# Tuning a nanobody against a HigA antidote protein

The surface this nanobody covered was a mostly helical patch of a HigA family addiction module antidote protein from Duganella. It was largely hydrophobic, with a glutamate among the nonpolar side chains and loops alongside the helices.

Target sequence: MSASLQEIHPGEILREEFMKPLGLSEAELVSALDVPGGELIALIAEAGPVTQNLARALAAHFKVSVQFWLNLQAAYDAGMKENGGRQ

Starting nanobody: EVQLVESGGRLVRTGGSLRLSCAASGFTFSSYSMGWFRQAPGKEREVVAAILKSPGVPWHADFVKGRFTISRDNAKNTVYLQMNSLKPEDTAVYYCAAGVSFITFIGGTGDNYWGQGTQVTVSS

This is the structural model for those sequences.
Amino acid sequence: MSASLQEIHPGEILREEFMKPLGLSEAELVSALDVPGGELIALIAEAGPVTQNLARALAAHFKVSVQFWLNLQAAYDAGMKENGGRQ
Amino acid sequence: EVQLVESGGRLVRTGGSLRLSCAASGFTFSSYSMGWFRQAPGKEREVVAAILKSPGVPWHADFVKGRFTISRDNAKNTVYLQMNSLKPEDTAVYYCAAGVSFITFIGGTGDNYWGQGTQVTVSS
């Protein structure tokens, strides 16, 4: 496909690919990460972005790169531009 | 029946490049995270790179960062590993693998489907 119509918010990836397989609740993750809980809660609810602080904390906790998390956000942002918004 | 068939492994010189391919069948390719593992003689199998099923964001182990690039083509049910700046320590059998959970896949603890492997040999 020359243009992707799929726009997957990084919050969905965090819930479905990380939290759910590892059995982690929102409360457990808020407690485990050293970031303001509002940013994390917003990300999980798909109401806010992967911030730099979140990318660093998530990378350290899940042992994936900071750039992995930033790339999830960049892919979402690119998809939103091409499709003119959320589906 | 799930099948993962690797190809492209061969003998190359230090500093050379190689592209591995893995053709997948028997499952919904776009529903799986895909990746490459390797096993050198006398060593344990280790994850090299993985790529998320959607949105297709790659991850690379630190020991190959900047040299190897994983990609996938869902239309062809194929995952690739571009290997540049090859070193003798990259000599190994390279395995294609498919897993349902990205985090357990890269952690080495998931139940994965495995290919038969393709031999990569890097000579000095």

Residues are numbered sequentially along each chain, without an antibody numbering scheme. All structures here were computed, and every verdict on binding is a prediction drawn from them rather than a measurement.

At the start, the nanobody's CDR2 loop lay across target residues including Ile13, Phe68 and Leu72, while CDR3 reached the target's Phe18, Pro21 and Leu22. Both loops met the target's Glu17, which formed a salt bridge with the binder's Lys53. Each round mutated the best design so far and was compared with it.

## Round 1: V57W

The binder's Val57, in CDR2, rested against the target's Phe68, Asn71 and Leu72. With tryptophan there, predicted affinity was far lower, and valine stayed. The variant had no reliably modelled binding position, so its contacts were unknown. The large indole ring probably did not fit the space valine had filled.

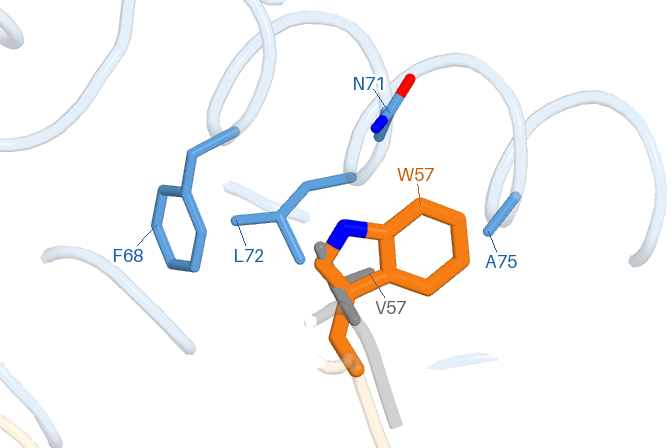
V57W, with the old side chain in gray, the new one in orange, and the target's Phe68, Asn71, Leu72 and Ala75 in blue. In every panel, a dashed line is a polar contact in that particular model; only those that persist from model to model count as bonds in the text.

## Round 2: V100R/F105L

Two CDR3 residues changed together: Val100, which grazed the target's Glu17, and Phe105, which had no lasting contact with the target. Predicted affinity increased greatly, and both mutations were carried forward.

Arg100 still only brushed Glu17 and Leu105 found no steady partner, but the binder's Ile103 gained a backbone-to-backbone hydrogen bond with Glu17. The loop may have settled better, or a positive charge may have suited the nearby glutamate. Neither mutation could be credited alone.

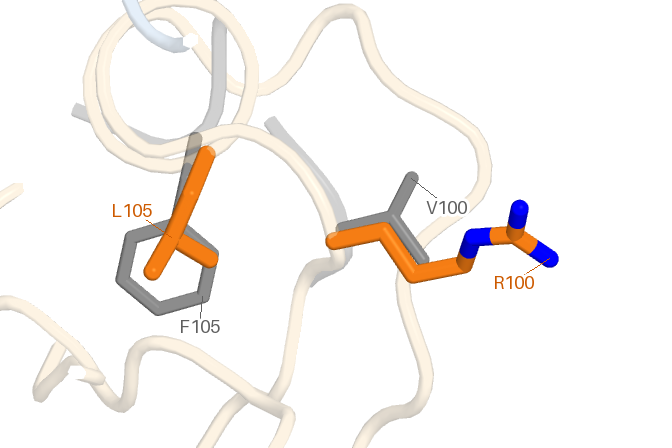
V100R/F105L, with no target residue near enough to be drawn.

## Round 3: F102L

Phe102 in CDR3 lay against the target's Glu17, Phe18 and Phe68, and its backbone hydrogen-bonded to Glu17. The leucine variant ranked far worse and was dropped. It kept that bond and the Phe68 contact but lost the other packing, along with the backbone bond from neighboring Ile103. Leucine seemed too small to span the surface that the aromatic ring had covered.

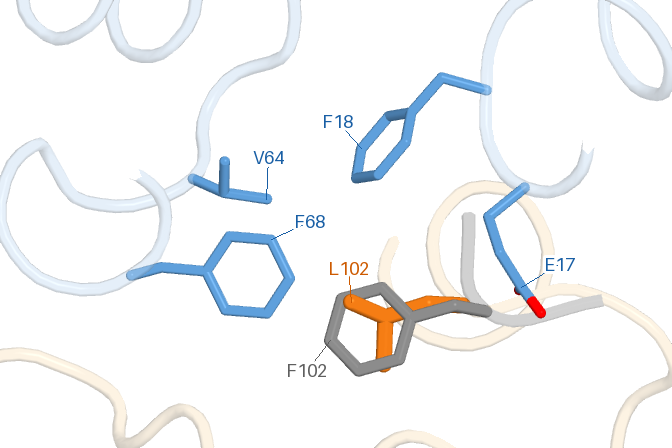
F102L beside the target's Glu17, Phe18, Val64 and Phe68.

## Round 4: L52Y

Tyrosine replaced Leu52, a CDR2 residue touching the target's Glu17 and Phe68. This was predicted to weaken binding greatly, so leucine remained.

Tyr52 reached the target's Ile13 and Leu72 and hydrogen-bonded to Glu17, but left Phe68. Meanwhile, the binder's Phe102 lost its hold on Glu17, and its Pro55 lost Ile13. The bulkier ring apparently made its new contacts at its neighbors' expense.

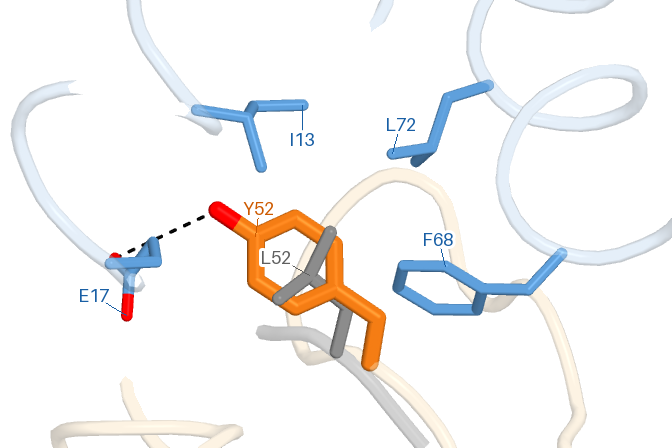
L52Y among the target's Ile13, Glu17, Phe68 and Leu72.

## Round 5: P55H

Pro55 in CDR2 nestled against the target's Ile13, Leu72 and Ala75. Predicted affinity decreased sharply with histidine, and proline was retained. His55 touched the target's Ile8 and Ile13 and hydrogen-bonded to the Ile8 backbone, but gave up Leu72 and Ala75. The binder's Val57 also lost Asn71, and its Ile103 lost the Glu17 bond. A compact, nonpolar ring probably suited this hydrophobic spot better.

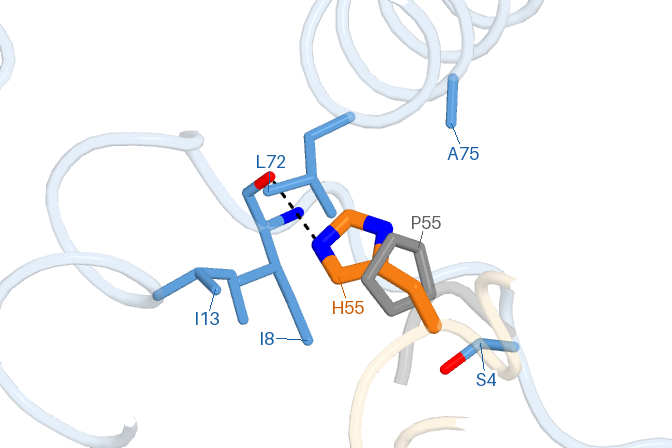
P55H near the target's Ile8, Ile13, Leu72 and Ala75.

## Round 6: I103M

Besides its backbone bond to Glu17, the binder's Ile103 contacted the target's Phe18, Pro21 and Leu22. Methionine at this CDR3 position ranked worse and was not kept. It held on to Phe18 and Leu22 but lost Pro21 and the bond, although the binder's Trp59 picked up Phe68. Isoleucine's branched shape may have steadied the backbone better than a flexible chain.

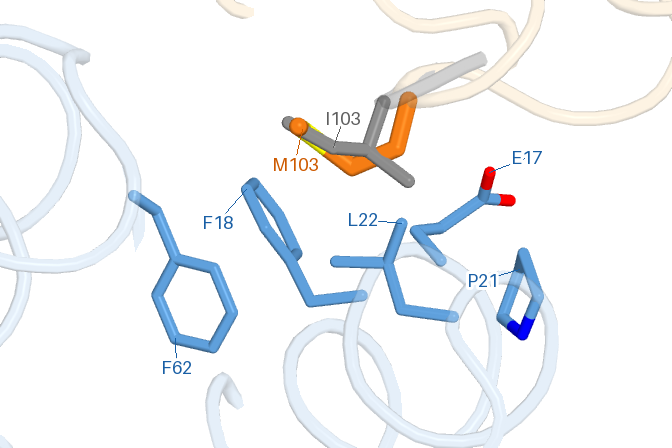
I103M with the target's Glu17, Phe18, Pro21, Leu22 and Phe62.

## Round 7: V57D/S101P

This round changed Val57 in CDR2, seated on the target's Phe68, Asn71 and Leu72, and Ser101 in CDR3, which touched the target's Pro21. Predicted affinity was much lower, and both mutations were discarded.

Asp57 lost Asn71, Pro101 added contact with Glu17, and the binder's Pro55 slipped off Ala75. Placing a charge against hydrophobic residues was a plausible cost, but proline could also have strained CDR3.

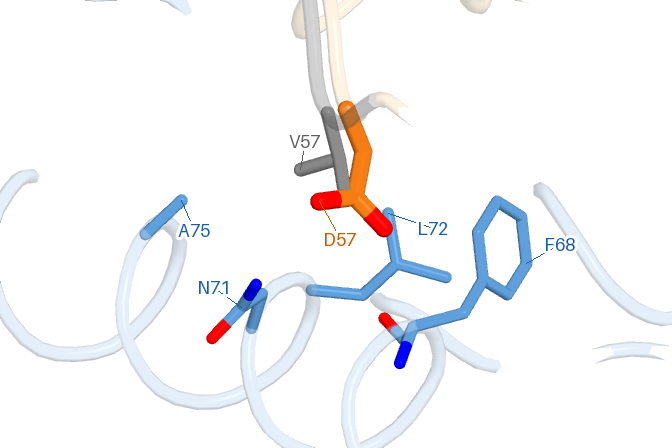
V57D facing the target's Phe68, Asn71, Leu72 and Ala75.

## Round 8: P55W/F102Y

The binder's Pro55 had contacted the target's Ile13, Leu72 and Ala75, while its Phe102 covered Glu17, Phe18 and Phe68. Enlarging both was predicted to weaken binding severely, and neither change was adopted. No dependable arrangement of the complex emerged. Crowding by tryptophan, a poorly accommodated tyrosine hydroxyl, or both could have been responsible.

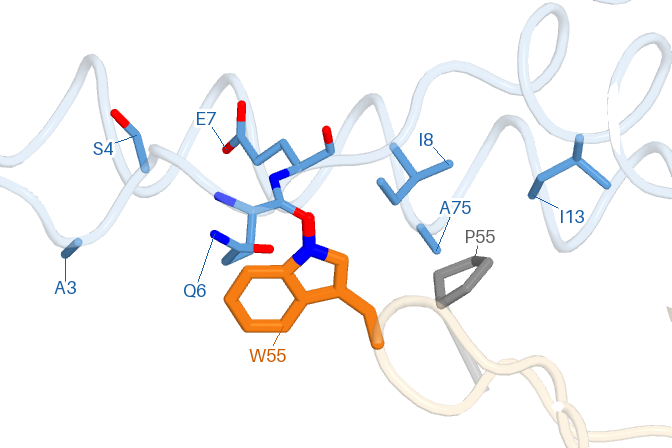
P55W near target residues including Gln6, Ile8, Ile13 and Ala75.

## Round 9: S33T/P55N

Ser33 in CDR1, which just skimmed the target's Glu17, changed along with Pro55, the CDR2 partner of Ile13, Leu72 and Ala75. The pair ranked far worse and was set aside.

Thr33 remained marginal, and Asn55 only brushed the target. The binder's Lys53 lost its salt bridge, while its Trp59 gained Phe68. Lost proline packing would agree with round 5, though threonine's share was unknown.

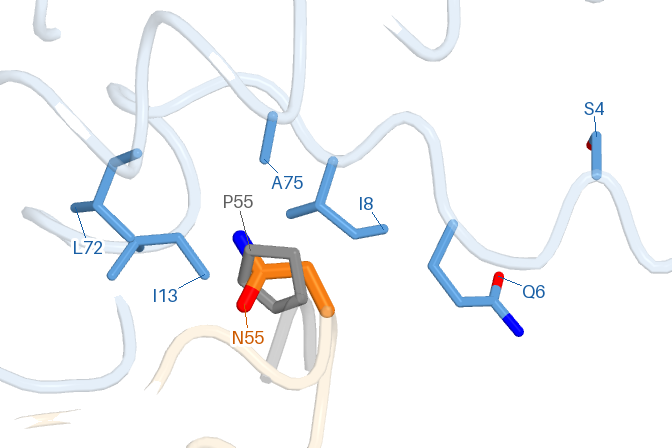
P55N alongside the target's Ile8, Ile13, Leu72 and Ala75.

## Round 10: W59S

Trp59 in CDR2 leaned on Val64 in a target loop. Shrinking it to serine left predicted affinity about the same, so the best design so far stood. Ser59 hydrogen-bonded to the backbone of the target's Ser65 and touched Phe68, while the binder's Pro55 lost Ala75. Gains and losses may have balanced, suggesting that tryptophan's bulk was dispensable.

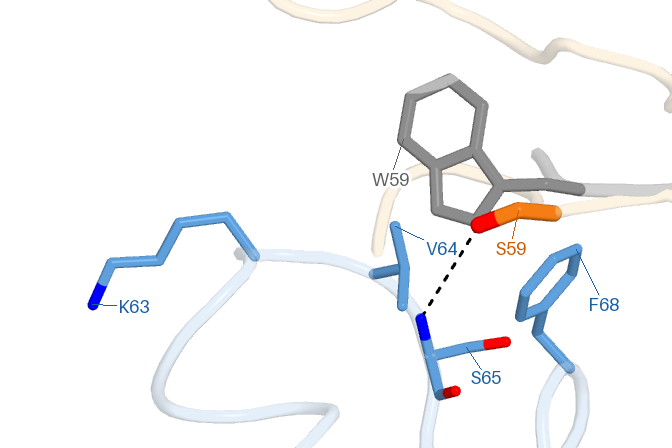
W59S beside the target's Lys63, Val64, Ser65 and Phe68.

## Round 11: L52I

The binder's Leu52, against the target's Glu17 and Phe68, became its isomer isoleucine. The ranking hardly moved, and leucine stayed. Ile52 made the same contacts, and the binder's Trp59 added Phe68. Unlike tyrosine, an aliphatic side chain of equal size seemed to fit without displacing its neighbors.

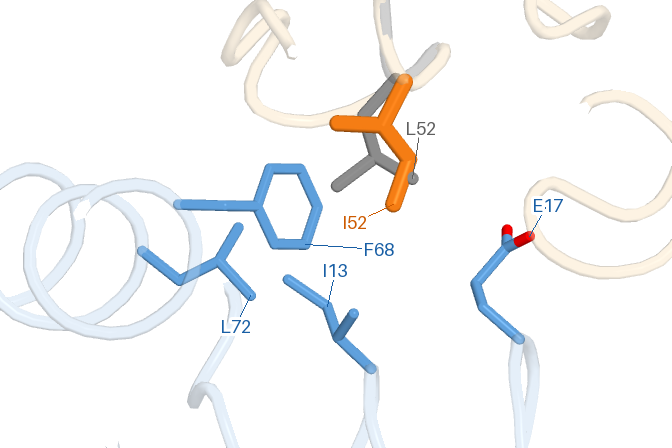
L52I among the target's Ile13, Glu17, Phe68 and Leu72.

## Round 12: W59E

Glutamate took the place of the binder's Trp59, whose partner had been the target's Val64. Predicted affinity was higher, making this the best design so far.

Glu59 lay against the target's Val64, Ser65 and Phe68 and hydrogen-bonded to both the backbone and the side chain of Ser65. Serine had bonded only to the backbone, so glutamate's longer reach and carboxylate probably engaged this loop more fully.

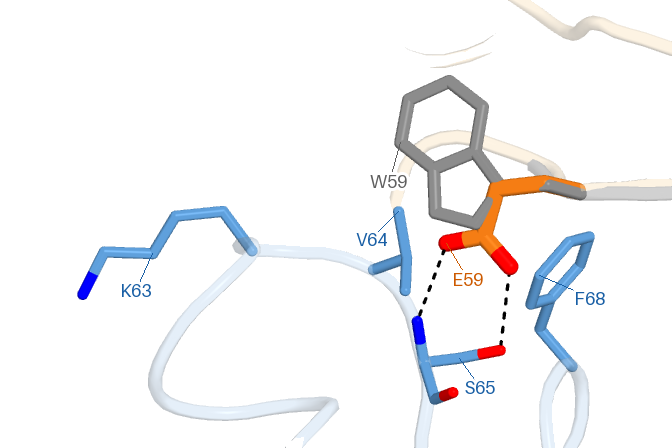
W59E next to the target's Lys63, Val64, Ser65 and Phe68.

## Round 13: S54W

Ser54 in CDR2 made only glancing contact with the target's Ile8 and Ile13. Predicted affinity decreased when it became tryptophan, and serine was kept. Trp54 pressed against the target's Gln6 and Ile8 and hydrogen-bonded to the Gln6 backbone. These added contacts did not explain the decline.

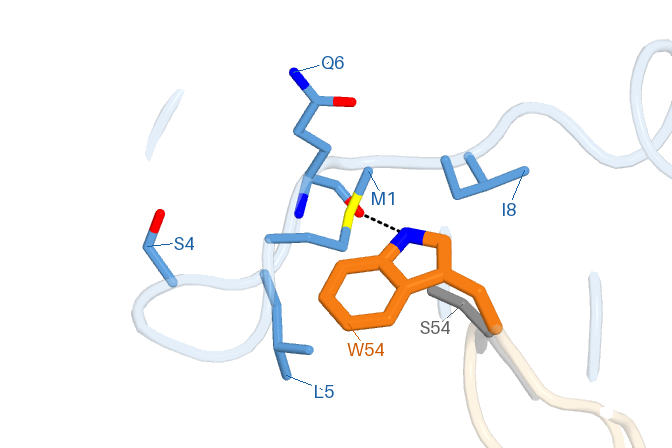
S54W near the target's Met1, Ser4, Leu5, Gln6 and Ile8.

## Round 14: S101A

The binder's Ser101 sat against the target's Pro21. An alanine there ranked about level and was not carried forward. Ala101 preserved the contact, and the binder's Ser54 gained a hydrogen bond to the target's Gln6. The hydroxyl at position 101 appeared to contribute little.

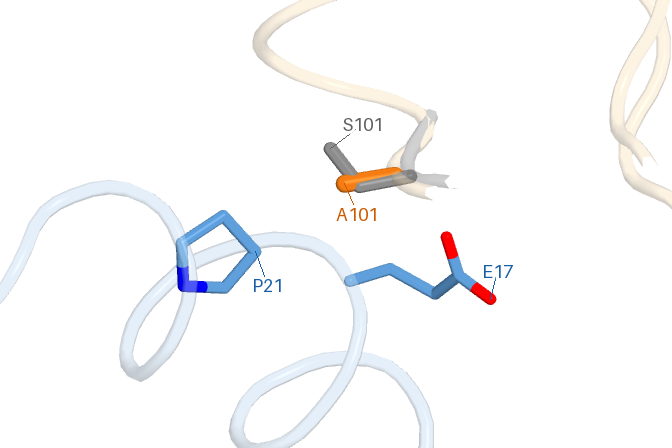
S101A with the target's Glu17 and Pro21.

## Round 15: S33N

Ser33 in CDR1, at the edge of contact with the target's Glu17, now changed on its own. Asparagine was predicted to strengthen binding and joined the best design so far. Asn33 formed a hydrogen bond to Glu17. Its longer amide side chain probably bridged a gap that neither serine nor threonine had closed.

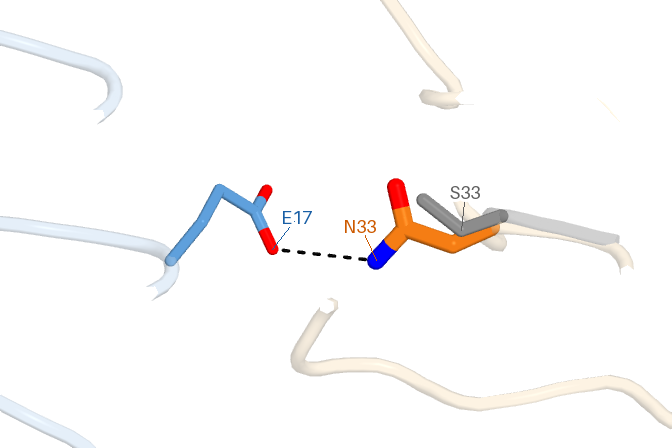
S33N beside the target's Glu17.

## Round 16: L52R/V57I

In CDR2, Leu52 by now touched the target's Ile13, Glu17 and Phe68, and Val57 still met Phe68, Asn71 and Leu72. With both mutated, predicted affinity was far lower, so neither change survived. The variant could not be placed reliably on the target. A long, charged arginine in a partly hydrophobic space was a likely problem, but isoleucine's extra bulk could also have mattered.

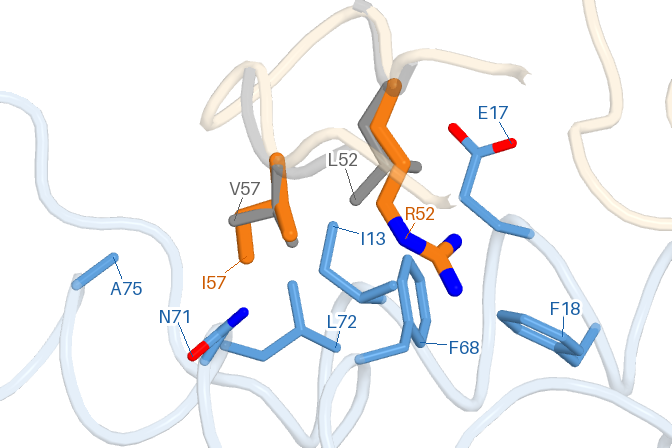
L52R/V57I laid onto the earlier design's pose, near target residues including Ile13, Glu17, Phe68, Asn71 and Leu72.

## Round 17: I103P

The binder's Ile103 contacted the target's Phe18, Pro21, Leu22 and now Phe62, and kept its backbone bond to Glu17. Proline ranked much worse, leaving isoleucine in place. Pro103 touched Glu17, Phe18 and Leu22 but lost Pro21, Phe62 and the bond, and neighboring Phe102 stopped packing against Glu17. Proline has no backbone NH to donate, which likely compounded the poorer fit.

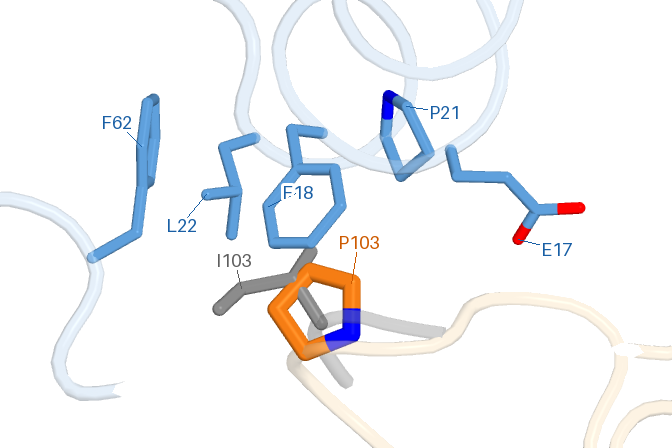
I103P with the target's Glu17, Phe18, Pro21, Leu22 and Phe62.

## Round 18: F102R

Arginine replaced Phe102, the CDR3 residue lying across the target's Glu17, Phe18 and Phe68. Predicted affinity decreased steeply, and the mutation was rejected. There was no trustworthy modelled complex to inspect. Together with the leucine result, this suggested that any attraction to Glu17 could not replace the aromatic packing.

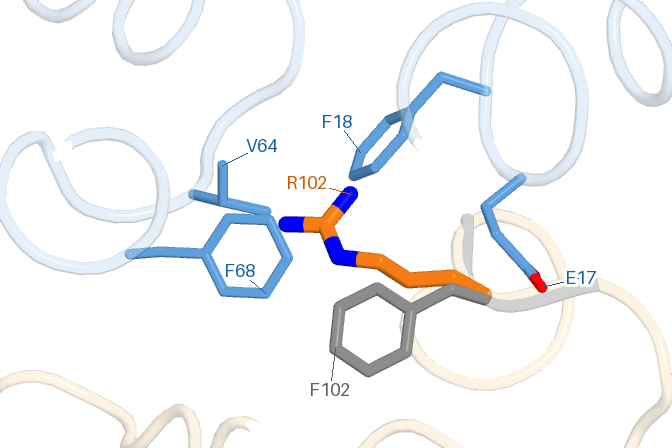
F102R laid onto the earlier design's pose, beside the target's Glu17, Phe18, Val64 and Phe68.

## The final design: S33N/W59E/V100R/F105L

The best design overall came from round 15 and included the mutations of rounds 2 and 12. It ranked far better than the start, and its interface was predicted with confidence.

Final nanobody: EVQLVESGGRLVRTGGSLRLSCAASGFTFSSYNMGWFRQAPGKEREVVAAILKSPGVPEHADFVKGRFTISRDNAKNTVYLQMNSLKPEDTAVYYCAAGRSFITLIGGTGDNYWGQGTQVTVSS

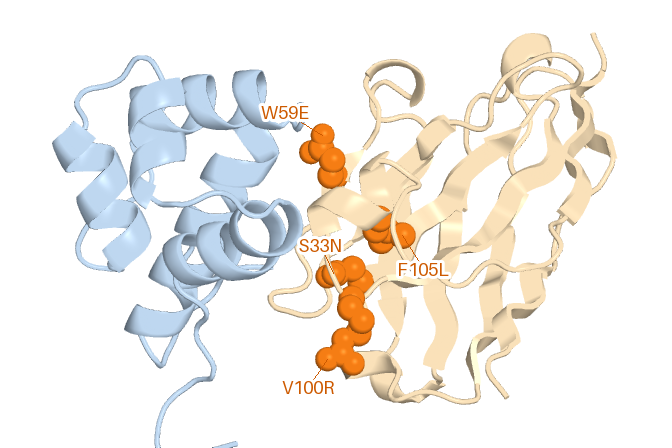
The whole final complex, with the target in pale blue, the binder in pale orange, and side chains that differ from the start as orange spheres.

## What this target wants from a binder

The predictions favored a closely fitted hydrophobic core. In CDR2, that meant leucine or isoleucine at 52, proline at 55 and valine at 57, covering the target's Ile13, Phe68 and Leu72. In CDR3, it meant phenylalanine at 102 against the target's Phe18 and Phe68, and isoleucine at 103 against Phe18, Pro21, Leu22 and Phe62. Either serine or alanine served at 101.

Around that core, they favored well-placed polar partners. The target's Glu17 was held by the binder's Asn33, Lys53 and CDR3 backbone, and the target's Ser65 by the binder's Glu59. The binder's Arg100 and Leu105 were favored as a pair, despite little direct contact.

The predictions argued against large rings at binder positions 52, 54, 55 and 57, and against changes that cost the CDR3 backbone its bonds to Glu17. Every variant that put a charge into the core also ranked far worse, though only F102R tested this alone. A new hydrogen bond tended to help predicted binding only when the existing packing survived.